Client: Which surface of the target does this nanobody cover? The target is a BamE domain-containing outer membrane protein assembly factor from Brevundimonas.

Target sequence: MIRLTSAAFAAALVLSGCASIGTNYNPAVLAQLTPGMTEAEVIARMGTPNSRTVLHDGTTSLMWLHSSATAFGTGGAKSAAILLDRDGRFVRVITTTETKLN

Starting nanobody: QVQLVESGGGVVQAGGSLRLSCAASGSTSRINAMAWYRQAPGNVRRLVAAINVATGFTNYEDSVRGRFTISRDNAENTVSLQMNSLKPEDTAIYYCNVYILSRNGYGGEESWGQGTQVTVSS

Predicted starting complex, target first:
């Protein structure tokens, strides 16, 4: 019979329960994005986006999502979506979100 | 809550120069980038030049690169566009734009000037 003690359970959660999903972009980089930057320049600064969507007007949305959690139930999620014009040049940040897990 | 005051537009002969200026006032500490756009008759408004406030990074539309220079005066929150070697194709309404990345915001915000006409005659 295998017993899982509280210490063994916490250690297993720490070793296997520390998870991170998506691109862990630096939110401060959003302030460095400048109108007219190419898509390549944006990606070089932000990292690979989680999704890329061409909108019906020919503009493009790039989205980054990153989430993480620790064995202690802490962590968070962040996301950013940006708009590129029809020539693939940065226009603006569409939205950002941040959620903290306690 | 950023107000923009533009100046410097007018009529000029091809090959000539103009300098556009745009002064920002109000909640200017949140300005992330300043830019000039233009709209020619029958066309959409397009970026001409932009400058990032924090980094000084500049972008130019390909057709104006080497002829136009964007610059910013931090002390007065003024962005200027020096336009040299003007061509009839540069005829447009030029708009000043500020881009504000909201802290805790749901996205970037923009403010626009009323526009100034630049006419380049051949």
């Amino acid at each position: 019979m295998i017993r899982l003690t509280s210490a063994a359970f916490a250690a297993a959660l720490v070793l296997s329960g520390c998870a991170s999903i998506g691109t862990n972009y630096n939110p401060a980089v959003l302030a460095q994005l400048t109108p007219g930057m190419t898509e390549a320049e944006v990606i070089a600064r932000m990292g690979t986006p989680n999704s890329r969507t061409v909108l019906h007007d020919g503009t493009t949305s790039l989205m980054w999502l990153h989430s993480s959690a620790t064995a202690f139930g802490t962590g968070g999620a962040k996301s950013a979506a940006i708009l590129l014009d029809r020539d693939g040049r940065f226009v603006r940040v569409i939205t950002t979100t941040e959620t903290k897990l306690n | 809550q950023v107000q923009l005051v533009e100046s410097g537009g007018g009529v000029v002969q091809a090959g000539g120069s103009l300098r556009l200026s745009c002064a920002a006032s109000g909640s200017t500490s949140r300005i992330n980038a300043m830019a000039w756009y233009r709209q020619a008759p029958g066309n959409v408004r397009r970026l001409v030049a932009a400058i990032n406030v924090a980094t000084g990074f500049t972008n130019y539309e390909d057709s104006v690169r080497g002829r136009f220079t964007i610059s910013r005066d931090n002390a007065e929150n003024t962005v200027s566009l020096q336009m040299n070697s003007l061509k009839p194709e540069d005829t447009a309404i030029y708009y000043c734009n500020v881009y504000i990345l909201s802290r805790n915001g749901y996205g970037g915000e923009e403010s626009w000037g009323q526009g100034t006409q630049v006419t380049v005659s051949s």

Consultant: It covers two neighbouring stretches of the target: a short helix and loop from L30 to M37, and a strand starting at F90. The binder's CDR1 and CDR2 meet the first, while CDR3 reaches from the helix along the strand. Numbering is sequential along each chain, not by an antibody scheme. All the structures and binding outcomes here are computed, and none is measured.

Client: Binder A50, in CDR2, rests against the target's P35. Tell me whether A50→W leaves binding better or worse than in the starting design.

Consultant: Far worse, by prediction. The mutant has no reliable bound arrangement. Tryptophan probably cannot fit where a single methyl group meets the proline ring.

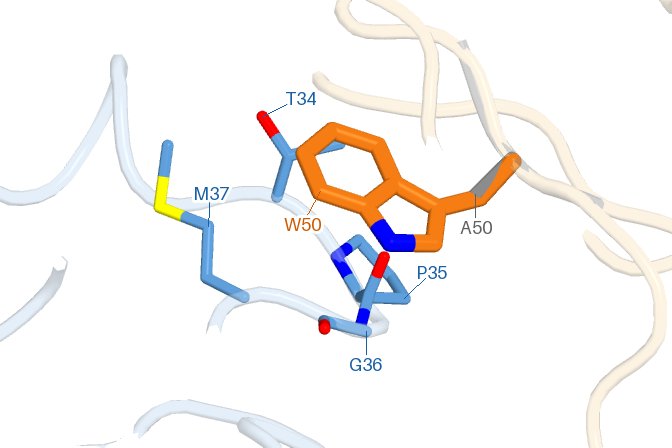
A50→W laid onto the earlier pose near target T34, P35, G36 and M37, with the old side chain gray, the new one orange and target residues blue. Throughout, dashed lines are the polar contacts of just the one model drawn; the text goes by what most predictions agree on, which may be fewer bonds.

Client: T55, also in CDR2, touches the target's Q32. Would you be able to tell me whether T55→N damages the interface?

Consultant: No, predicted binding holds. Asparagine hydrogen-bonds to that glutamine's side chain and backbone, and binder E110 gains a salt bridge with target R92. The new bonds may only replace ones made to water. T55 stays.

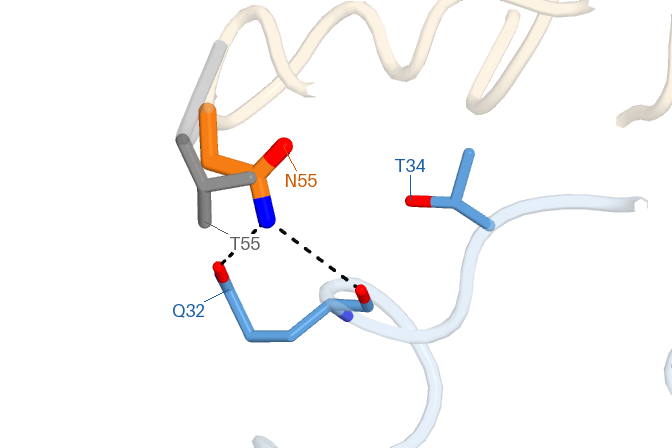
T55→N beside target Q32 and T34.

Client: L101 in CDR3 sits against target L30, A31 and V93. Imagine a version differing only by L101→P. How would its affinity compare?

Consultant: Much lower affinity is expected, and no dependable pose emerges. Leucine bridges nonpolar groups from the target's helix and strand. Proline probably lacks the reach, and it also constrains the loop's backbone.

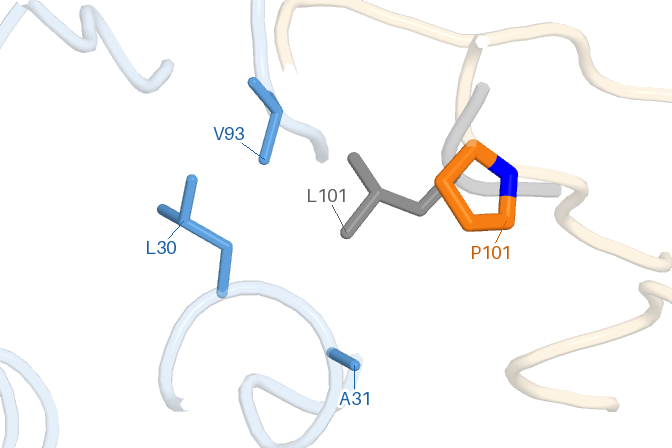
L101→P laid onto the earlier pose near target L30, A31 and V93.

Client: Y106 in CDR3 only grazes target I94, T95 and T96. Is the Y106→F mutant going to bind worse?

Consultant: No, about equally in the predictions. Phenylalanine still brushes the target's I94 and T96, so the hydroxyl seems to contribute little. Y106 stays.

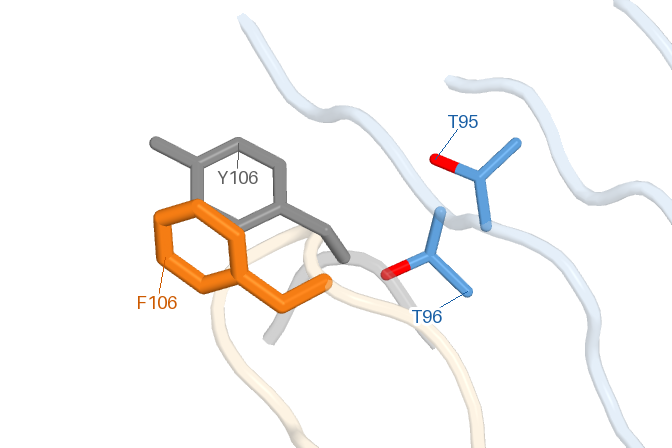
Y106→F beside target T95 and T96.

Client: A33 in CDR1 is another contact with target P35. Evaluate A33→N: better binder, worse binder, or equivalent?

Consultant: A better binder, as modelled. Asparagine keeps the proline contact and hydrogen-bonds to the backbone of target L33. Binder N52 and N59 also gain bonds to the backbone of that loop. This polar network apparently outweighs the losses: binder R46's salt bridge to target D87, and the strand contacts of binder Y99 with F90 and binder G108 with V93. This mutant becomes the best design so far.

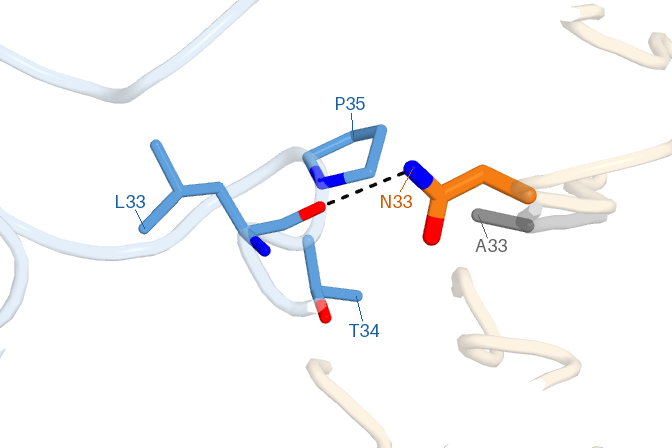
A33→N beside target L33, T34 and P35.

Client: With N33 in place, F57 in CDR2 lies against target T34 and M37. Tell me whether F57→D leaves binding better or worse than in the best design so far.

Consultant: Better, the predictions say, so D57 is carried forward. Aspartate only skims target T34 and R45, but binder R46 regains its salt bridge with target D87. Removing the ring may let the binder settle differently, though the local contacts alone don't explain the gain.

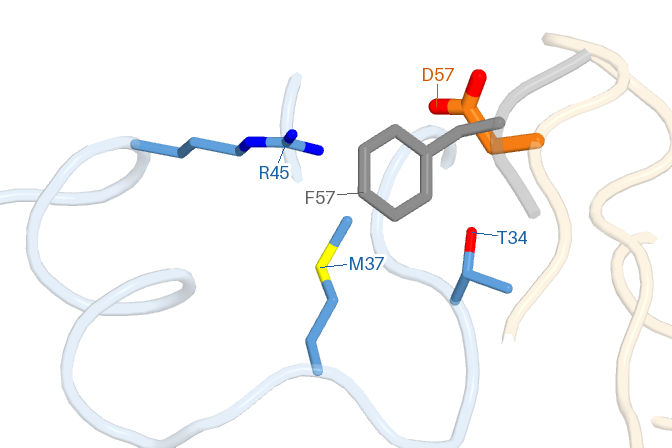
F57→D beside target T34, M37 and R45.

Client: N59 in CDR2 hydrogen-bonds to the backbone of target T34 and P35, and touches P35 and G36. Would N59→Y damage the interface?

Consultant: Yes, predicted binding suffers badly. Tyrosine lies against target P35, G36 and R89, but both hydrogen bonds disappear. Extra surface contact seems a poor substitute for a short amide that fits the loop's backbone.

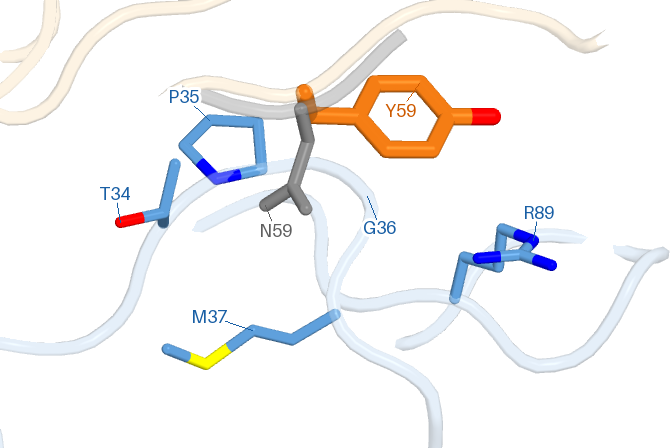
N59→Y beside target T34, P35, G36, M37 and R89.

Client: G105 in CDR3 shares a backbone-to-backbone hydrogen bond with target T96. Imagine only G105→A changes. How would affinity compare?

Consultant: Computed affinity is roughly unchanged. Alanine loses that bond and makes only glancing contact with the threonine, which suggests this one link is dispensable. G105 stays.

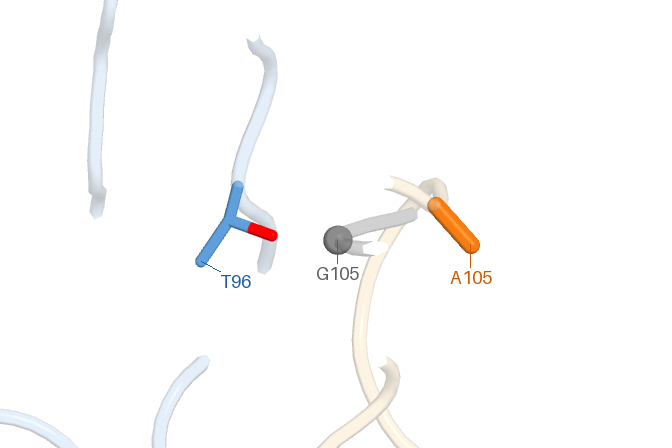
G105→A beside target T96.

Client: Back to binder A50, against target P35. Is the A50→V mutant going to bind worse?

Consultant: Yes, much worse by prediction. Valine touches target T34 and P35, and binder R103 gains a backbone bond to target T96. However, binder N33 loses its bond to target L33, the R46 salt bridge breaks, and binder Y99 no longer packs against target V93. Even two extra methyl groups appear to push the partners out of alignment.

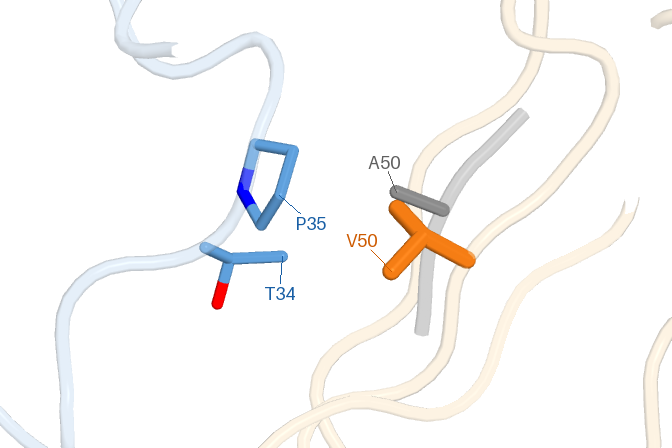
A50→V beside target T34 and P35.

Client: Y99 in CDR3 leans on target R92 and V93 and hydrogen-bonds to the latter's backbone. Evaluate Y99→T: better, worse, or equivalent?

Consultant: A better binder is predicted, and T99 joins N33 and D57 in the best design so far. Threonine keeps only the contact with target R92, and binder N32 stops packing against target A31. Those losses don't explain an improvement. Perhaps a smaller side chain lets CDR3 lie more easily along the strand.

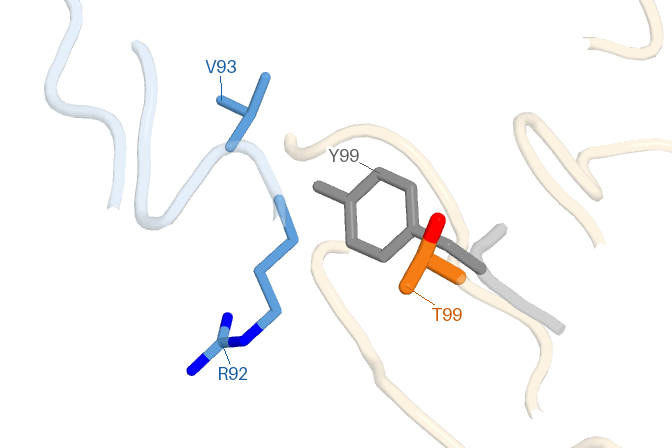
Y99→T beside target R92 and V93.

Client: N52 in CDR2 hydrogen-bonds to the backbone of target A31 and L33, and touches Q32 and T34. Tell me whether N52→Y leaves binding better or worse.

Consultant: Far worse in the predictions, with no convincing pose. Asparagine's compact amide can both donate and accept hydrogen bonds where the target's helix turns into loop. Tyrosine probably crowds the site and puts its hydroxyl too far out.

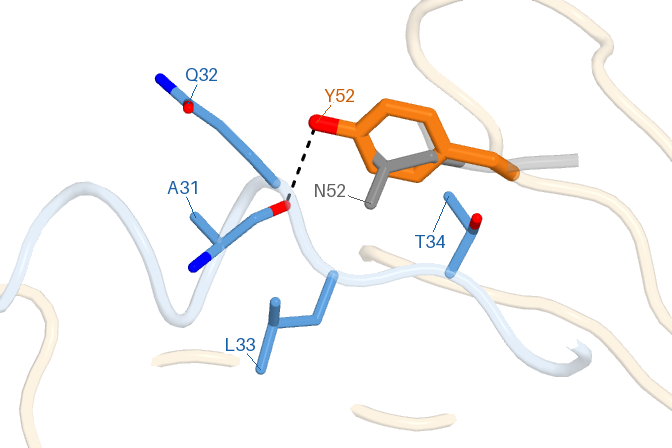
N52→Y beside target A31, Q32, L33 and T34.

Client: Binder A50 still contacts target P35. Would you be able to tell me whether A50→M damages the interface?

Consultant: Yes, binding is expected to suffer severely, and the complex has no trustworthy arrangement. Methionine is flexible, yet it fares poorly just as branched valine and bulky tryptophan do. Size looks like the common problem.

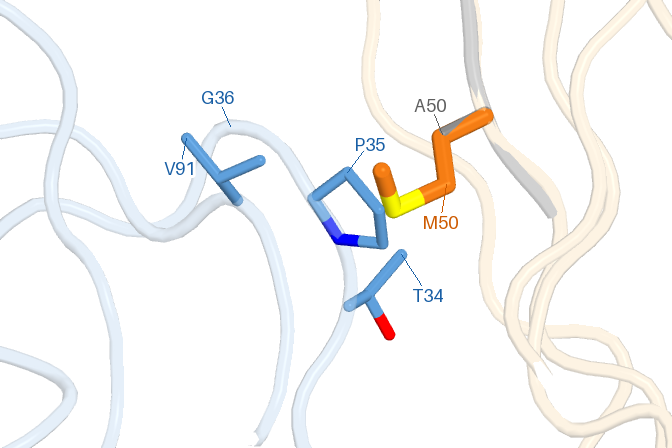
A50→M laid onto the earlier pose near target T34, P35, G36 and V91.

Client: Binder D57 now only brushes target T34. Imagine a version differing only by D57→R. How would its affinity compare?

Consultant: Predicted affinity is comparable. Arginine reaches target M37 and forms a salt bridge with E41, but also approaches the like-charged R45, so the effects may cancel. Since either charge works, the earlier gain may owe more to removing phenylalanine than to adding an acid. D57 stays.

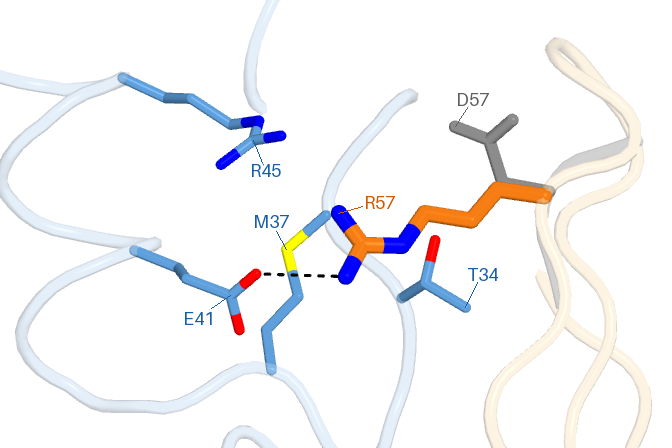
D57→R beside target T34, M37, E41 and R45.

Client: S102 in CDR3 touches target T95 and hydrogen-bonds to T96 through both its backbone and its hydroxyl. Is the S102→V mutant going to bind worse?

Consultant: No, about equally, as modelled. Valine keeps the backbone bond, so the hydroxyl seems optional. Elsewhere, binder N32 regains packing against target A31, and binder G108 bonds to target R92 as T99 leaves it. S102 stays.

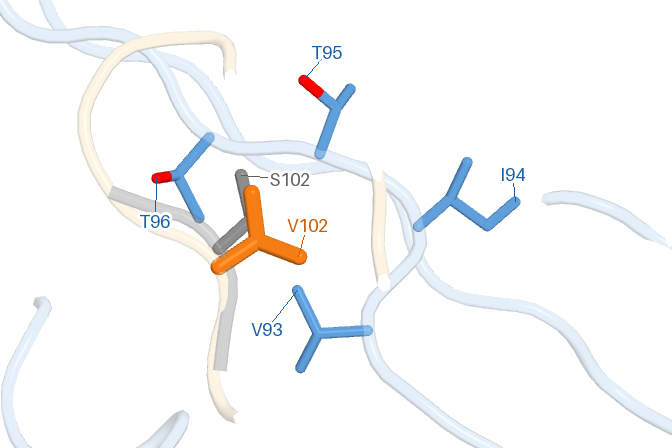
S102→V beside target V93, I94, T95 and T96.

Client: Its neighbour R103 makes only slight contact with target T96. Evaluate R103→S: better, worse, or equivalent?

Consultant: Equivalent, by prediction. Serine has no lasting contact with the target, and the arginine apparently offers little to lose. R103 stays.

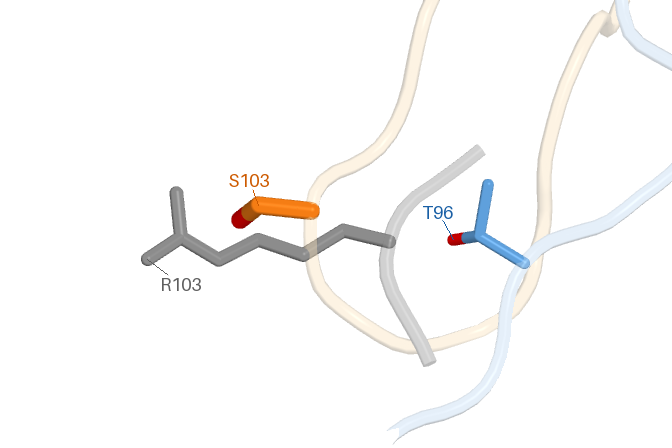
R103→S beside target T96.

Client: Return to binder S102, with its hold on target T95 and T96. Tell me whether S102→D leaves binding better or worse.

Consultant: Predicted binding is far worse. The binder shifts position, and aspartate has no sustained target contact. Since valine is tolerated, the missing hydroxyl is an unlikely cause. More plausibly, a carboxylate is costly to strip of water against this part of the strand.

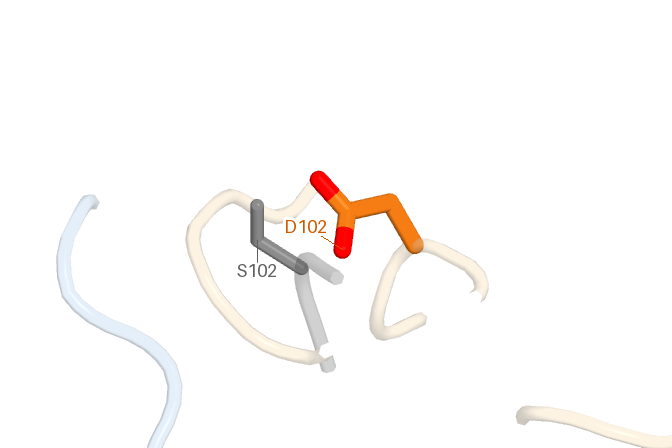
S102→D with the old binder laid onto the new pose, and no target residue close enough to be drawn.

Client: Binder L101 still spans target L30, A31 and V93. Would L101→D damage the interface?

Consultant: Yes, heavily, according to the predictions, which offer no reliable pose. Aspartate would place a charge on a nonpolar patch. Together with the proline result, that suggests the site needs leucine's hydrophobic bulk.

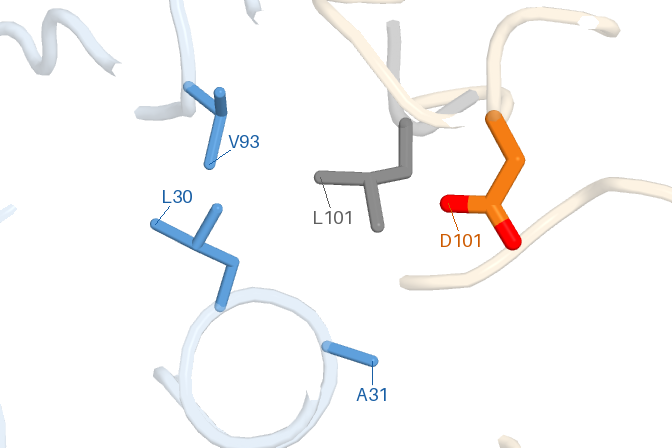
L101→D laid onto the earlier pose near target L30, A31 and V93.

Client: Binder R103 just skims target T96. Imagine only R103→L changes. How would affinity compare?

Consultant: Comparable affinity is expected. Leucine also skims the threonine, while binder G108 gains backbone bonds to target R92 and V93 without a clear benefit. Charged, polar and nonpolar residues all seem acceptable here. R103 stays.

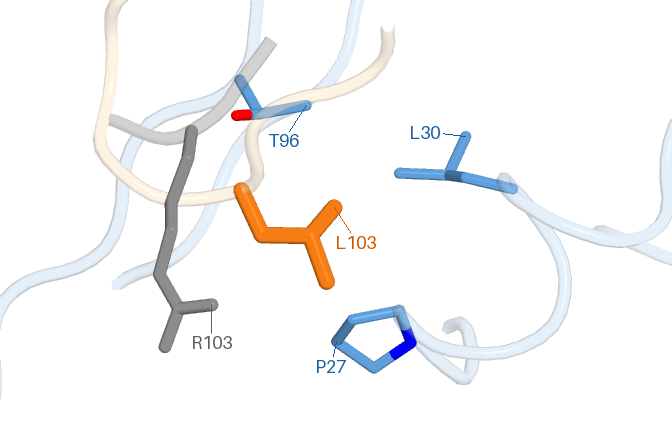
R103→L beside target P27, L30 and T96.

Client: Binder N33 hydrogen-bonds to the backbone of target L33 and touches P35. Is the N33→A mutant going to bind worse?

Consultant: Yes, predicted binding is far worse, with no credible pose, probably because that hydrogen bond is gone. The starting design does dock with alanine here, so the binder may depend more on N33 once D57 and T99 are present.

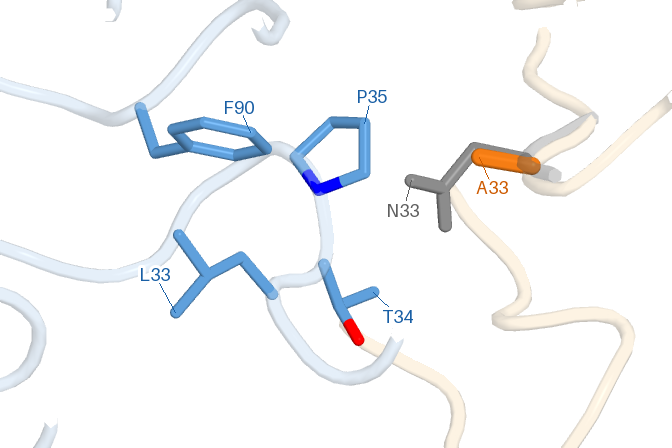
N33→A laid onto the earlier pose near target L33, T34, P35 and F90.

Client: Which design is best overall?

Consultant: The one carrying A33→N/F57→D/Y99→T. It is predicted to bind far better than the start, with a confidently modelled interface.

Final sequence: QVQLVESGGGVVQAGGSLRLSCAASGSTSRINNMAWYRQAPGNVRRLVAAINVATGDTNYEDSVRGRFTISRDNAENTVSLQMNSLKPEDTAIYYCNVTILSRNGYGGEESWGQGTQVTVSS

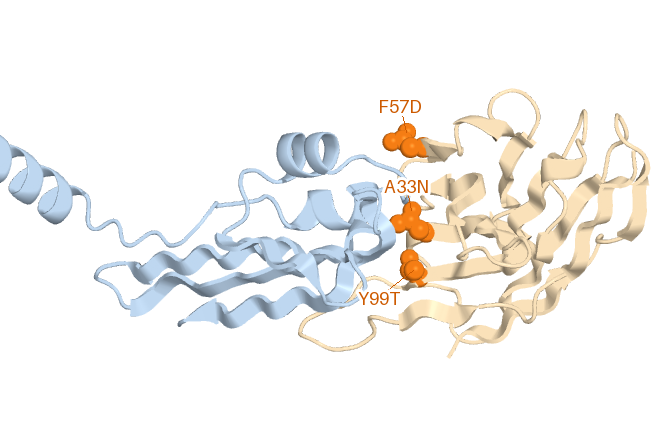
The whole final complex, with the target pale blue, the binder pale orange and side chains that differ from the start as orange spheres.

Client: What does this target want from a binder?

Consultant: The predictions favor short amides at binder positions 33, 52 and 59, hydrogen-bonding to the target's backbone from A31 to P35. They favor tiny alanine at 50 against target P35, and hydrophobic leucine at 101 across target L30, A31 and V93. Along the strand, they prefer threonine to tyrosine at binder 99, and a compact, uncharged residue at 102 whose backbone bonds to target T96.

Binder 57 does well with either charge, while 55, 103, 105 and 106 tolerate the swaps tried. The predictions argue against anything larger at 50, tyrosine at 52 or 59, alanine at 33, proline at 101, and aspartate at 101 or 102.